# Designing a minibinder against a bacterial cupin domain-containing protein

The target is a cupin domain-containing protein from bacteria.

Target sequence: MQDSFIKLTDFDKSAIYLTDYSGFSEWERHPAGDELVHVIEGETTLVLLNDGIESKNKLLSGEFLVVPQGVWHRFESPKGLKVLTITPPPTEHSIIKPG

Starting minibinder: MRRTRSSAAFLRGRIELLDDDGDFELTFEFPGEDADEEEFERLFDIILALAAIFLQFVFGGPAKLVLEEAFFDDDTNTLTLRMRARPKERA

Backbone model:
């Protein structure tokens, strides 16, 4: 649950958010465009599905990754994460791993 | 010891502050060998926008970005930009 979402500004057809949380997220995707994920503090393993195959991408403070349009992904952040994202609405969610 | 291609399936990188005066470095690892110029241009705009916004957090206000140095490492498919942020005049 991302109750600590703080929208910093609109940016083109997206919005920029600052989120502070820990744990394991649902699967998400953004069918309208790419999403930028930039770790401010803490760390995450960002898991992306590429043709049904998991790609686990460890991101430390200062690192970012671009999630391509329509790609399912989830955050695995048991130690905590402060993250800045540029996110195009809408977001699709799934509790069960897609595919 | 040398990587012959990007290890990432997706574009990733790093923003690193080099000092307290607004000098920073952006590093972009491009996926695969097939990024064309249109894809690069789009991703470059997104990454510059991220840098500008991140620097607003650091400086507490709007900033103008000045590119000082750029180079690309073919062995790692990595673009490095060294940038300097300057405060913008308030509108």
């Amino acid at each position: 649950m991302q109750d600590s979402f703080i929208k910093l500004t609109d940016f083109d057809k997206s919005a920029i958010y600052l989120t502070d949380y820990s744990g394991f997220s649902e699967w998400e995707r953004h069918p309208a465009g790419d999403e930028l994920v930039h770790v401010i503090e803490g760390e995450t393993t960002l898991v992306l599905l590429n043709d049904g195959i998991e790609s686990k991408n460890k991101l430390l403070s200062g690192e970012f990754l671009v999630v391509p349009q329509g790609v399912w992904h989830r955050f695995e952040s048991p130690k905590g994460l402060k993250v800045l994202t540029i996110t195009p609405p809408p977001t699709e969610h799934s509790i069960i791993k897609p595919g | 010891m040398r990587r012959t291609r990007s290890s990432a399936a997706f574009l990733r990188g790093r923003i690193e502050l080099l000092d307290d005066d607004g000098d920073f470095e952006l590093t972009f690892e491009f996926p695969g060998e097939d990024a064309d110029e249109e894809e690069f241009e789009r991703l470059f705009d997104i990454i510059l926008a991220l840098a500008a916004i991140f620097l607003q957090f650091v400086f507490g206000g709007p900033a103008k970005l000045v590119l000082e140095e750029a180079f690309f490492d073919d062995d790692t498919n990595t673009l490095t930009l060294r940038m300097r942020a300057r405060p913008k005049e308030r509108a």

All structures and binding effects described here are computed, not measured.

## S6->D

The first substitution, S6->D, falls in a loop near the binder's N-terminus, where the serine makes no lasting contact with the target. The model suggests it may leave the binder about as potent as the starting design. The aspartate finds no partner either, which probably explains why its charge matters so little. The starting design remains the parent sequence.

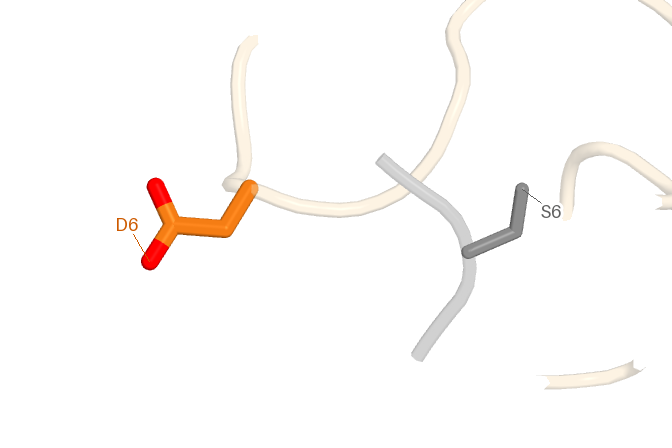
S6->D with the old binder overlaid on the new pose and no target residue near enough to draw; close-ups show the old side chain in gray, the new one in orange and target residues in blue. These views use one predicted model apiece and draw its polar contacts as dashes; the text follows the consensus of the predictions, so the two can differ.

## F28->Y

F28, on the binder's second strand, rests against the target's F64. As a result of F28->Y, predicted affinity decreases. The variant cannot be placed reliably on the target, so its contacts offer no explanation. One possibility is that the added hydroxyl is costly to bury in this nonpolar spot. F28 stays.

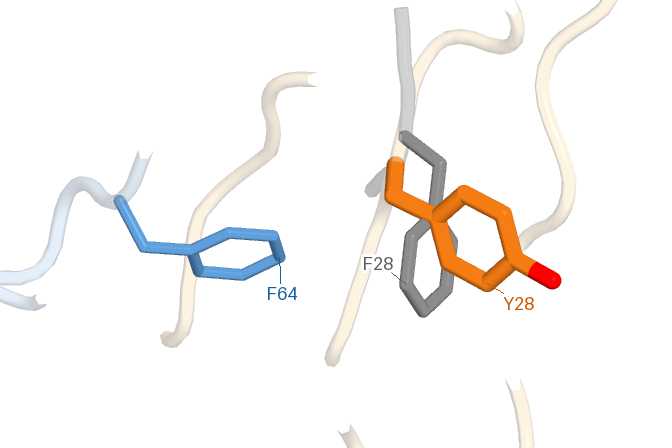
F28->Y beside the target's F64.

## A49->G

A49 sits on the binder's first helix and touches the target's F11. Seemingly, the A49->G variant's predicted affinity is about the same as the parent's. Glycine gives up that contact, and the binder's F54 and F57 lose touch with the target's I40 and L8, respectively. These contacts appear to contribute little here. The parent is unchanged.

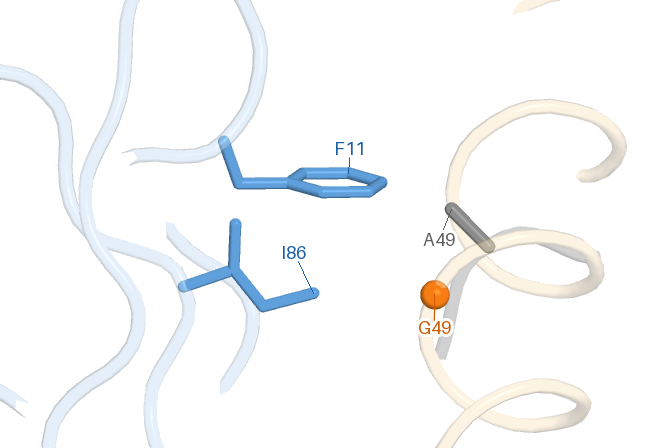
A49->G with the target's F11 and I86.

## L11->H

The binder's L11, just before the first strand, meets the target's V66 through both a backbone hydrogen bond and nonpolar contact. L11->H is expected to weaken the complex. No dependable pose emerges. Histidine has the same backbone groups to offer, so the likelier problem is a polar ring being a poor partner for valine. L11 is retained.

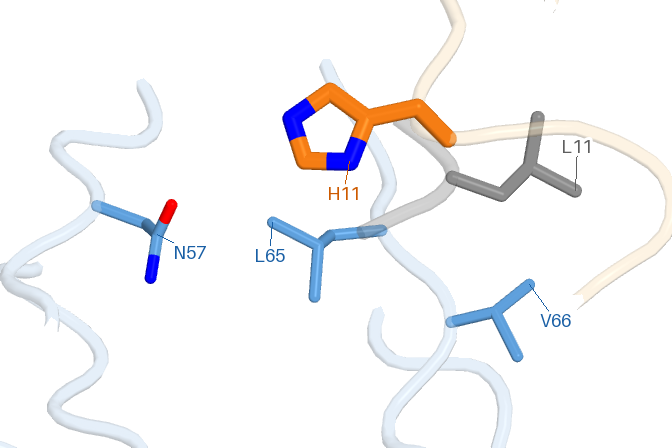
L11->H with the target's N57, L65 and V66.

## G13->Y

G13, in the binder's first strand, forms a backbone hydrogen bond with the target's F64. Relative to the parent sequence, G13->Y makes for a poorer binder in the prediction. The variant's position on the target is uncertain. Glycine lets two backbones approach closely, and a tyrosine ring may simply not fit, so the substitution is dropped.

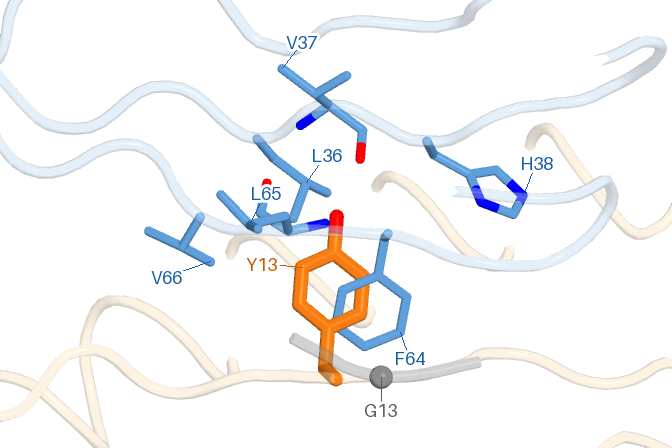
G13->Y, with the variant overlaid on the earlier pose, near the target's L36, H38, F64 and V66.

## I47->M

I47, on the first helix, is another binder residue leaning on the target's F64. Going by the prediction, I'd call I47->M neutral for binding.

Methionine keeps F64 and also reaches the target's L36. The binder's L43, I46 and L50 gain contacts, while I15, I53 and F57 each lose one. The packing seems to be redistributed without net benefit, and the parent keeps I47.

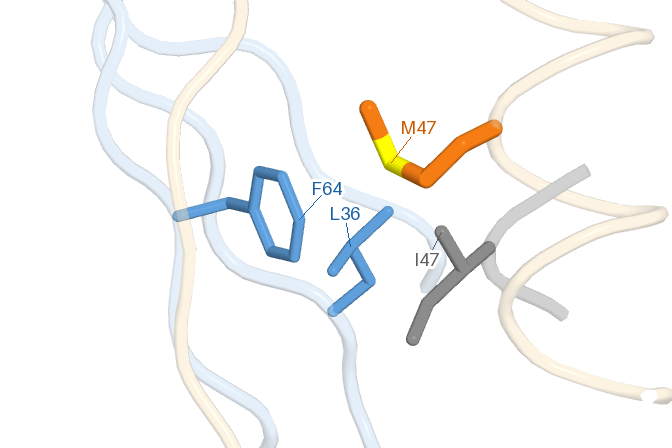
I47->M with the target's L36 and F64.

## I46->M

One position earlier in the helix, I46 has no consistent contact with the target. I46->M may render the binder more potent than the parent, according to the model.

Methionine reaches the target's F11, L36 and I86. Elsewhere, the binder's L26 now touches the target's F64, L43 touches V66, and I47 touches L36. A longer, flexible side chain probably settles into a hydrophobic patch that the branched isoleucine cannot reach. This variant becomes the parent sequence.

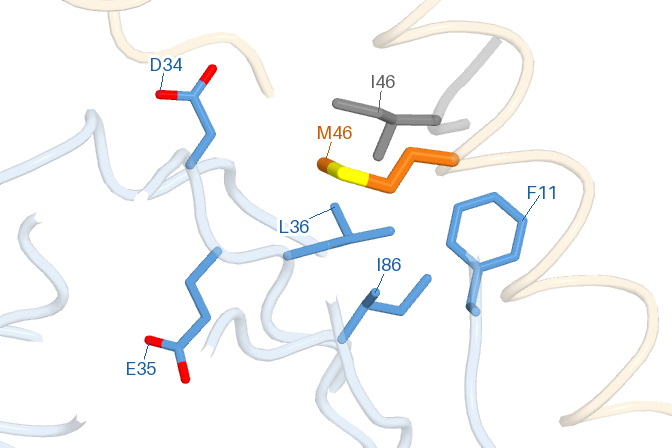
I46->M with the target's F11, L36 and I86, and nearby D34 and E35.

## L43->Y

In the new parent, the helix residue L43 lies against the target's V66. With L43->Y, predicted affinity holds. Tyrosine preserves that contact and adds a hydrogen bond to the target's D34. A new hydrogen bond need not bring a gain, perhaps because both partners must give up bonds to water to form it. L43 stays.

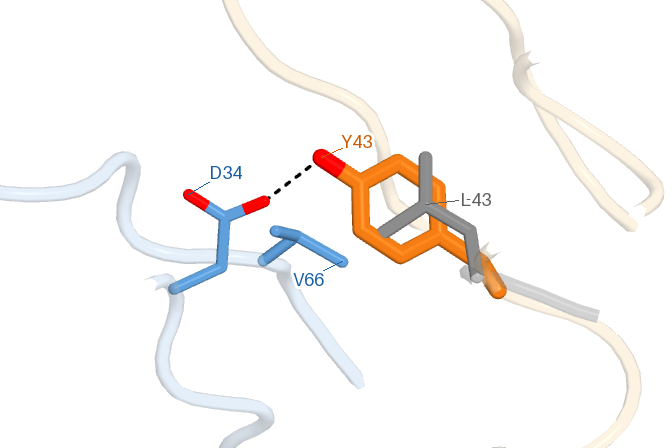
L43->Y with the target's D34 and V66.

## R14->K

R14, on the binder's first strand, lies alongside the target's E63. The R14->K variant's computed affinity looks much the same as the parent's. Lysine still touches E63 and adds the target's G62, while the binder's L26, M46 and F57 each shed a contact. Either long, positively charged side chain seems to serve, and the parent carries on with arginine.

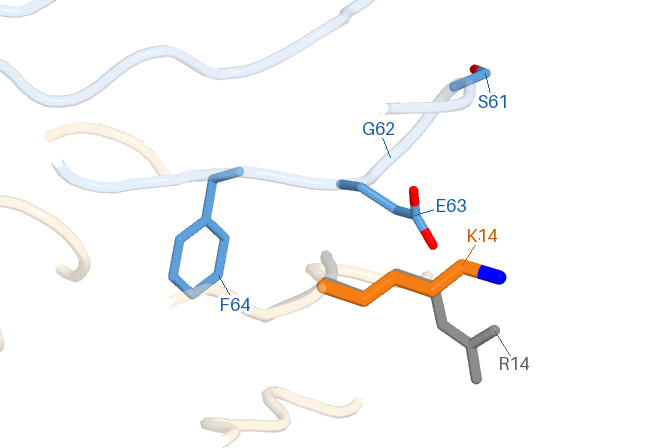
R14->K with the target's S61, G62, E63 and F64.

## R12->D

The binder's R12, on the same strand, forms a salt bridge with the target's E63, hydrogen bonds to the backbone of K58 and rests against L65. Note that R12->D is expected to weaken the complex greatly.

The model finds no convincing pose. Aspartate is short and negative, so it presumably forfeits arginine's interactions and may repel E63 as well. R12 is kept.

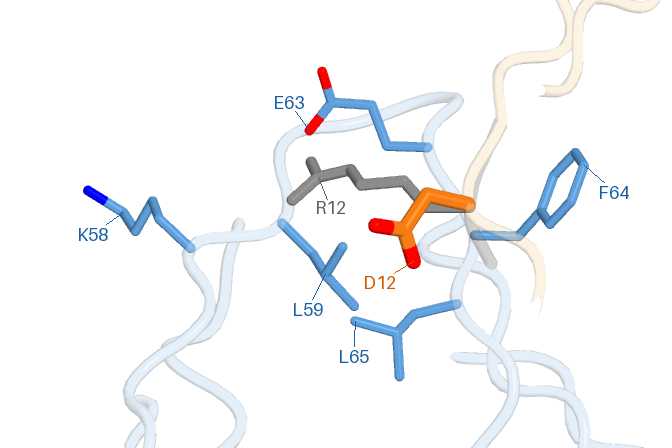
R12->D with the target's K58, E63 and L65.

## F54->Y

F54, farther along the first helix, contacts the target's H38 and I40. Relative to the parent sequence, F54->Y is predicted to make a better binder.

Tyrosine touches the same residues, and the only other change is that the binder's I53 loses contact with the target's L84. No new hydrogen bond to the target appears, so the contacts leave the gain unexplained. Y54 joins M46 in the parent.

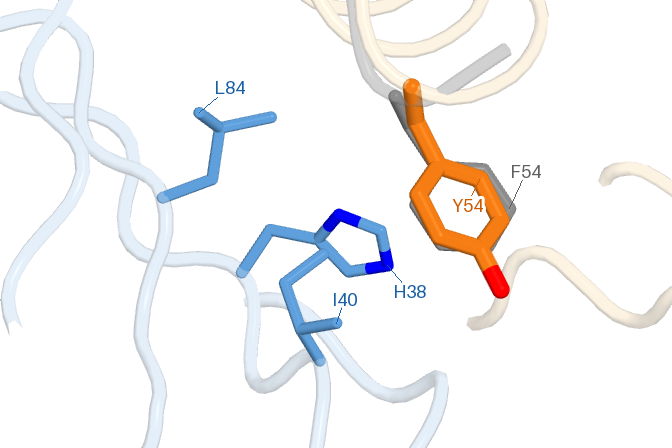
F54->Y with the target's H38, I40 and L84.

## L50->N

L50 lies on the helix between binder positions 46 and 54, touching the target's L36, H38, L84 and I86. I'd call L50->N a big winner for predicted binding.

Asparagine stays in contact with L36 and H38, lets go of L84 and I86, and forms a hydrogen bond to H38. The binder's M46 gains the target's V66, and I53 regains L84. Meanwhile, the salt bridge from the binder's R42 to the target's D34 disappears, as does I47's contact with L36.

The likely reason for the gain is that H38 is a polar residue in largely nonpolar surroundings. Leucine can only cover it, whereas asparagine gives it a partner. The parent now carries M46, N50 and Y54.

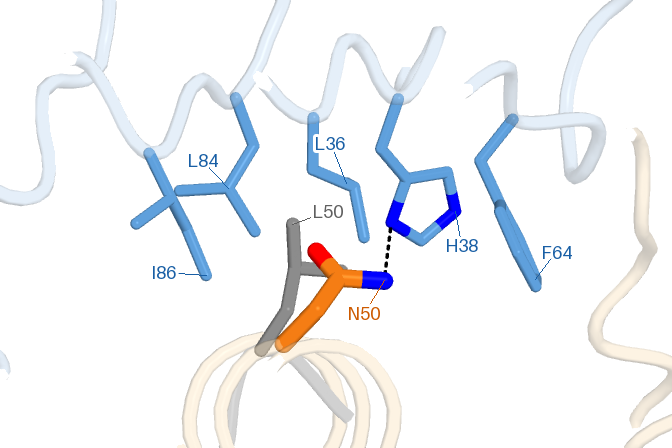
L50->N with the target's L36, H38, L84 and I86.

## S6->T

Back in the binder's N-terminal loop, S6 still has no regular partner on the target. S6->T may leave the binder just as potent as the parent, by the model's estimate. Threonine, like aspartate, forms no lasting contact, which fits a position outside the interface. The substitution is not adopted.

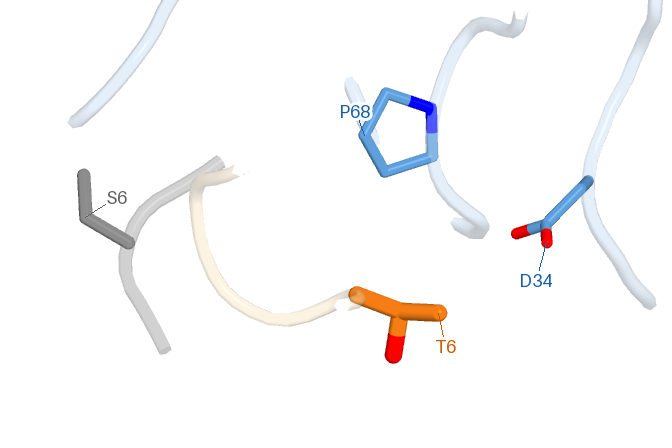
S6->T, with the old binder overlaid on the new pose, and the target's D34 and P68.

## A8->Q

A8 belongs to the same binder loop and is also clear of the target. After A8->Q, predicted affinity holds steady. Despite its greater length, glutamine does not engage the target, and it probably just faces solvent. The parent keeps A8.

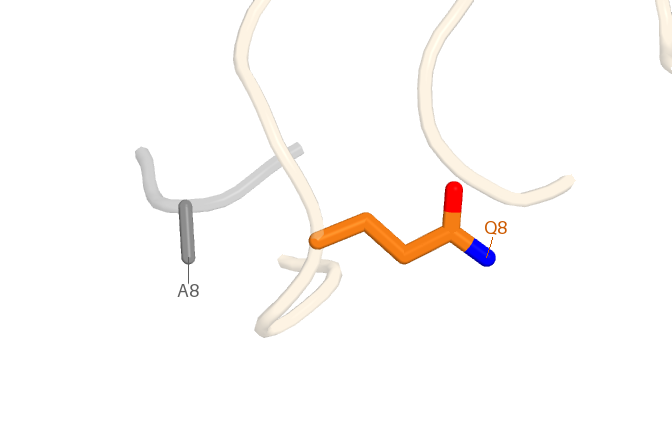
A8->Q with the old binder overlaid on the new pose and no target residue near enough to draw.

## G13->R

G13->R returns to the binder glycine whose backbone pairs with the target's F64. Seemingly, this variant's predicted affinity is far lower than the parent's. As with tyrosine, no trustworthy pose results. The two replacements differ in chemistry but are both large, which points to a lack of room. G13 stays.

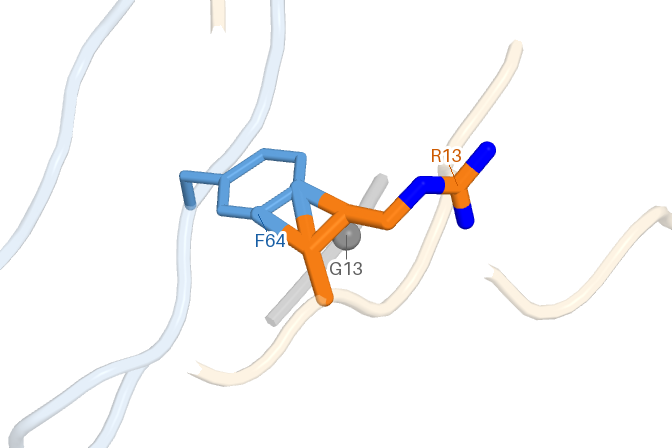
G13->R beside the target's F64.

## M46->W

The binder's M46 now nestles among the target's F11, L36, V66 and I86. M46->W is expected to weaken the complex substantially.

Tryptophan keeps F11, L36 and I86, loses V66, and comes up against the target's acidic D34 and E35. Its broad, rigid ring probably overfills the site. Alongside the isoleucine result, this suggests that reach and flexibility matter more here than bulk. M46 is retained.

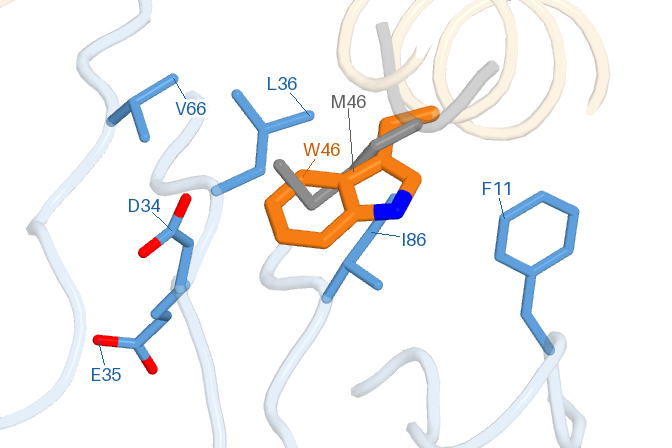
M46->W with the target's F11, D34, E35, L36, V66 and I86.

## N50->V

The binder's N50 touches the target's L36 and H38 and hydrogen bonds to the latter. Relative to the parent sequence, N50->V makes a far poorer binder in the prediction.

Valine touches L36, H38, L84 and I86, just as leucine did, and the hydrogen bond is gone. Contact with the target's V66 passes from the binder's M46 to L43. Since valine is close to asparagine in size, asparagine's advantage over leucine probably comes from its polar amide more than from being smaller. N50 stays.

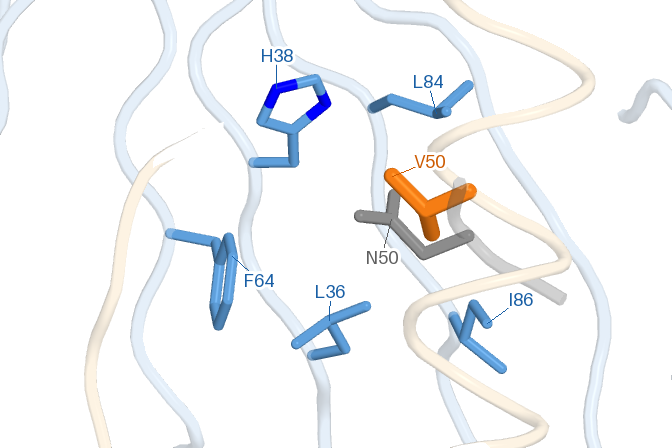
N50->V with the target's L36, H38, L84 and I86.

## The final design

The best design overall is I46->M + L50->N + F54->Y, with every substitution on the first helix. It is predicted to bind far better than the starting design, and its interface is modelled with confidence.

Final sequence: MRRTRSSAAFLRGRIELLDDDGDFELTFEFPGEDADEEEFERLFDMILANAAIYLQFVFGGPAKLVLEEAFFDDDTNTLTLRMRARPKERA

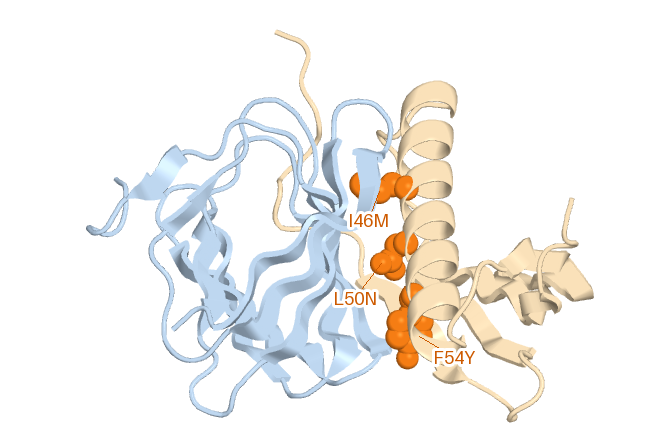
The final complex, with the target in pale blue, the binder in pale orange and the substituted side chains as orange spheres.

## What this target wants

The predictions favor a binder that pairs a strand with the target's backbone, using binder residues L11, G13 and I15 against the target's V66, F64 and G62. Along this stretch they favor nonpolar leucine at 11, glycine at 13, and arginine at 12 to meet the target's E63. Position 14 accepts arginine or lysine. On the second strand, phenylalanine at 28 suits the target's F64.

On the helix, they favor flexible methionine at 46 for the patch formed by the target's F11, L36, V66 and I86. Position 50 does best with asparagine, which hydrogen bonds to the target's H38, and position 54 prefers tyrosine to phenylalanine for reasons that remain unclear. Binder positions 6, 8, 43, 47 and 49 tolerate the substitutions tried, without gain.

The predictions argue against histidine at 11, aspartate at 12, large side chains at 13, tyrosine at 28 and tryptophan at 46. They also disfavor leucine or valine at 50, where a polar partner for the target's histidine appears to be worth more than extra hydrophobic contact.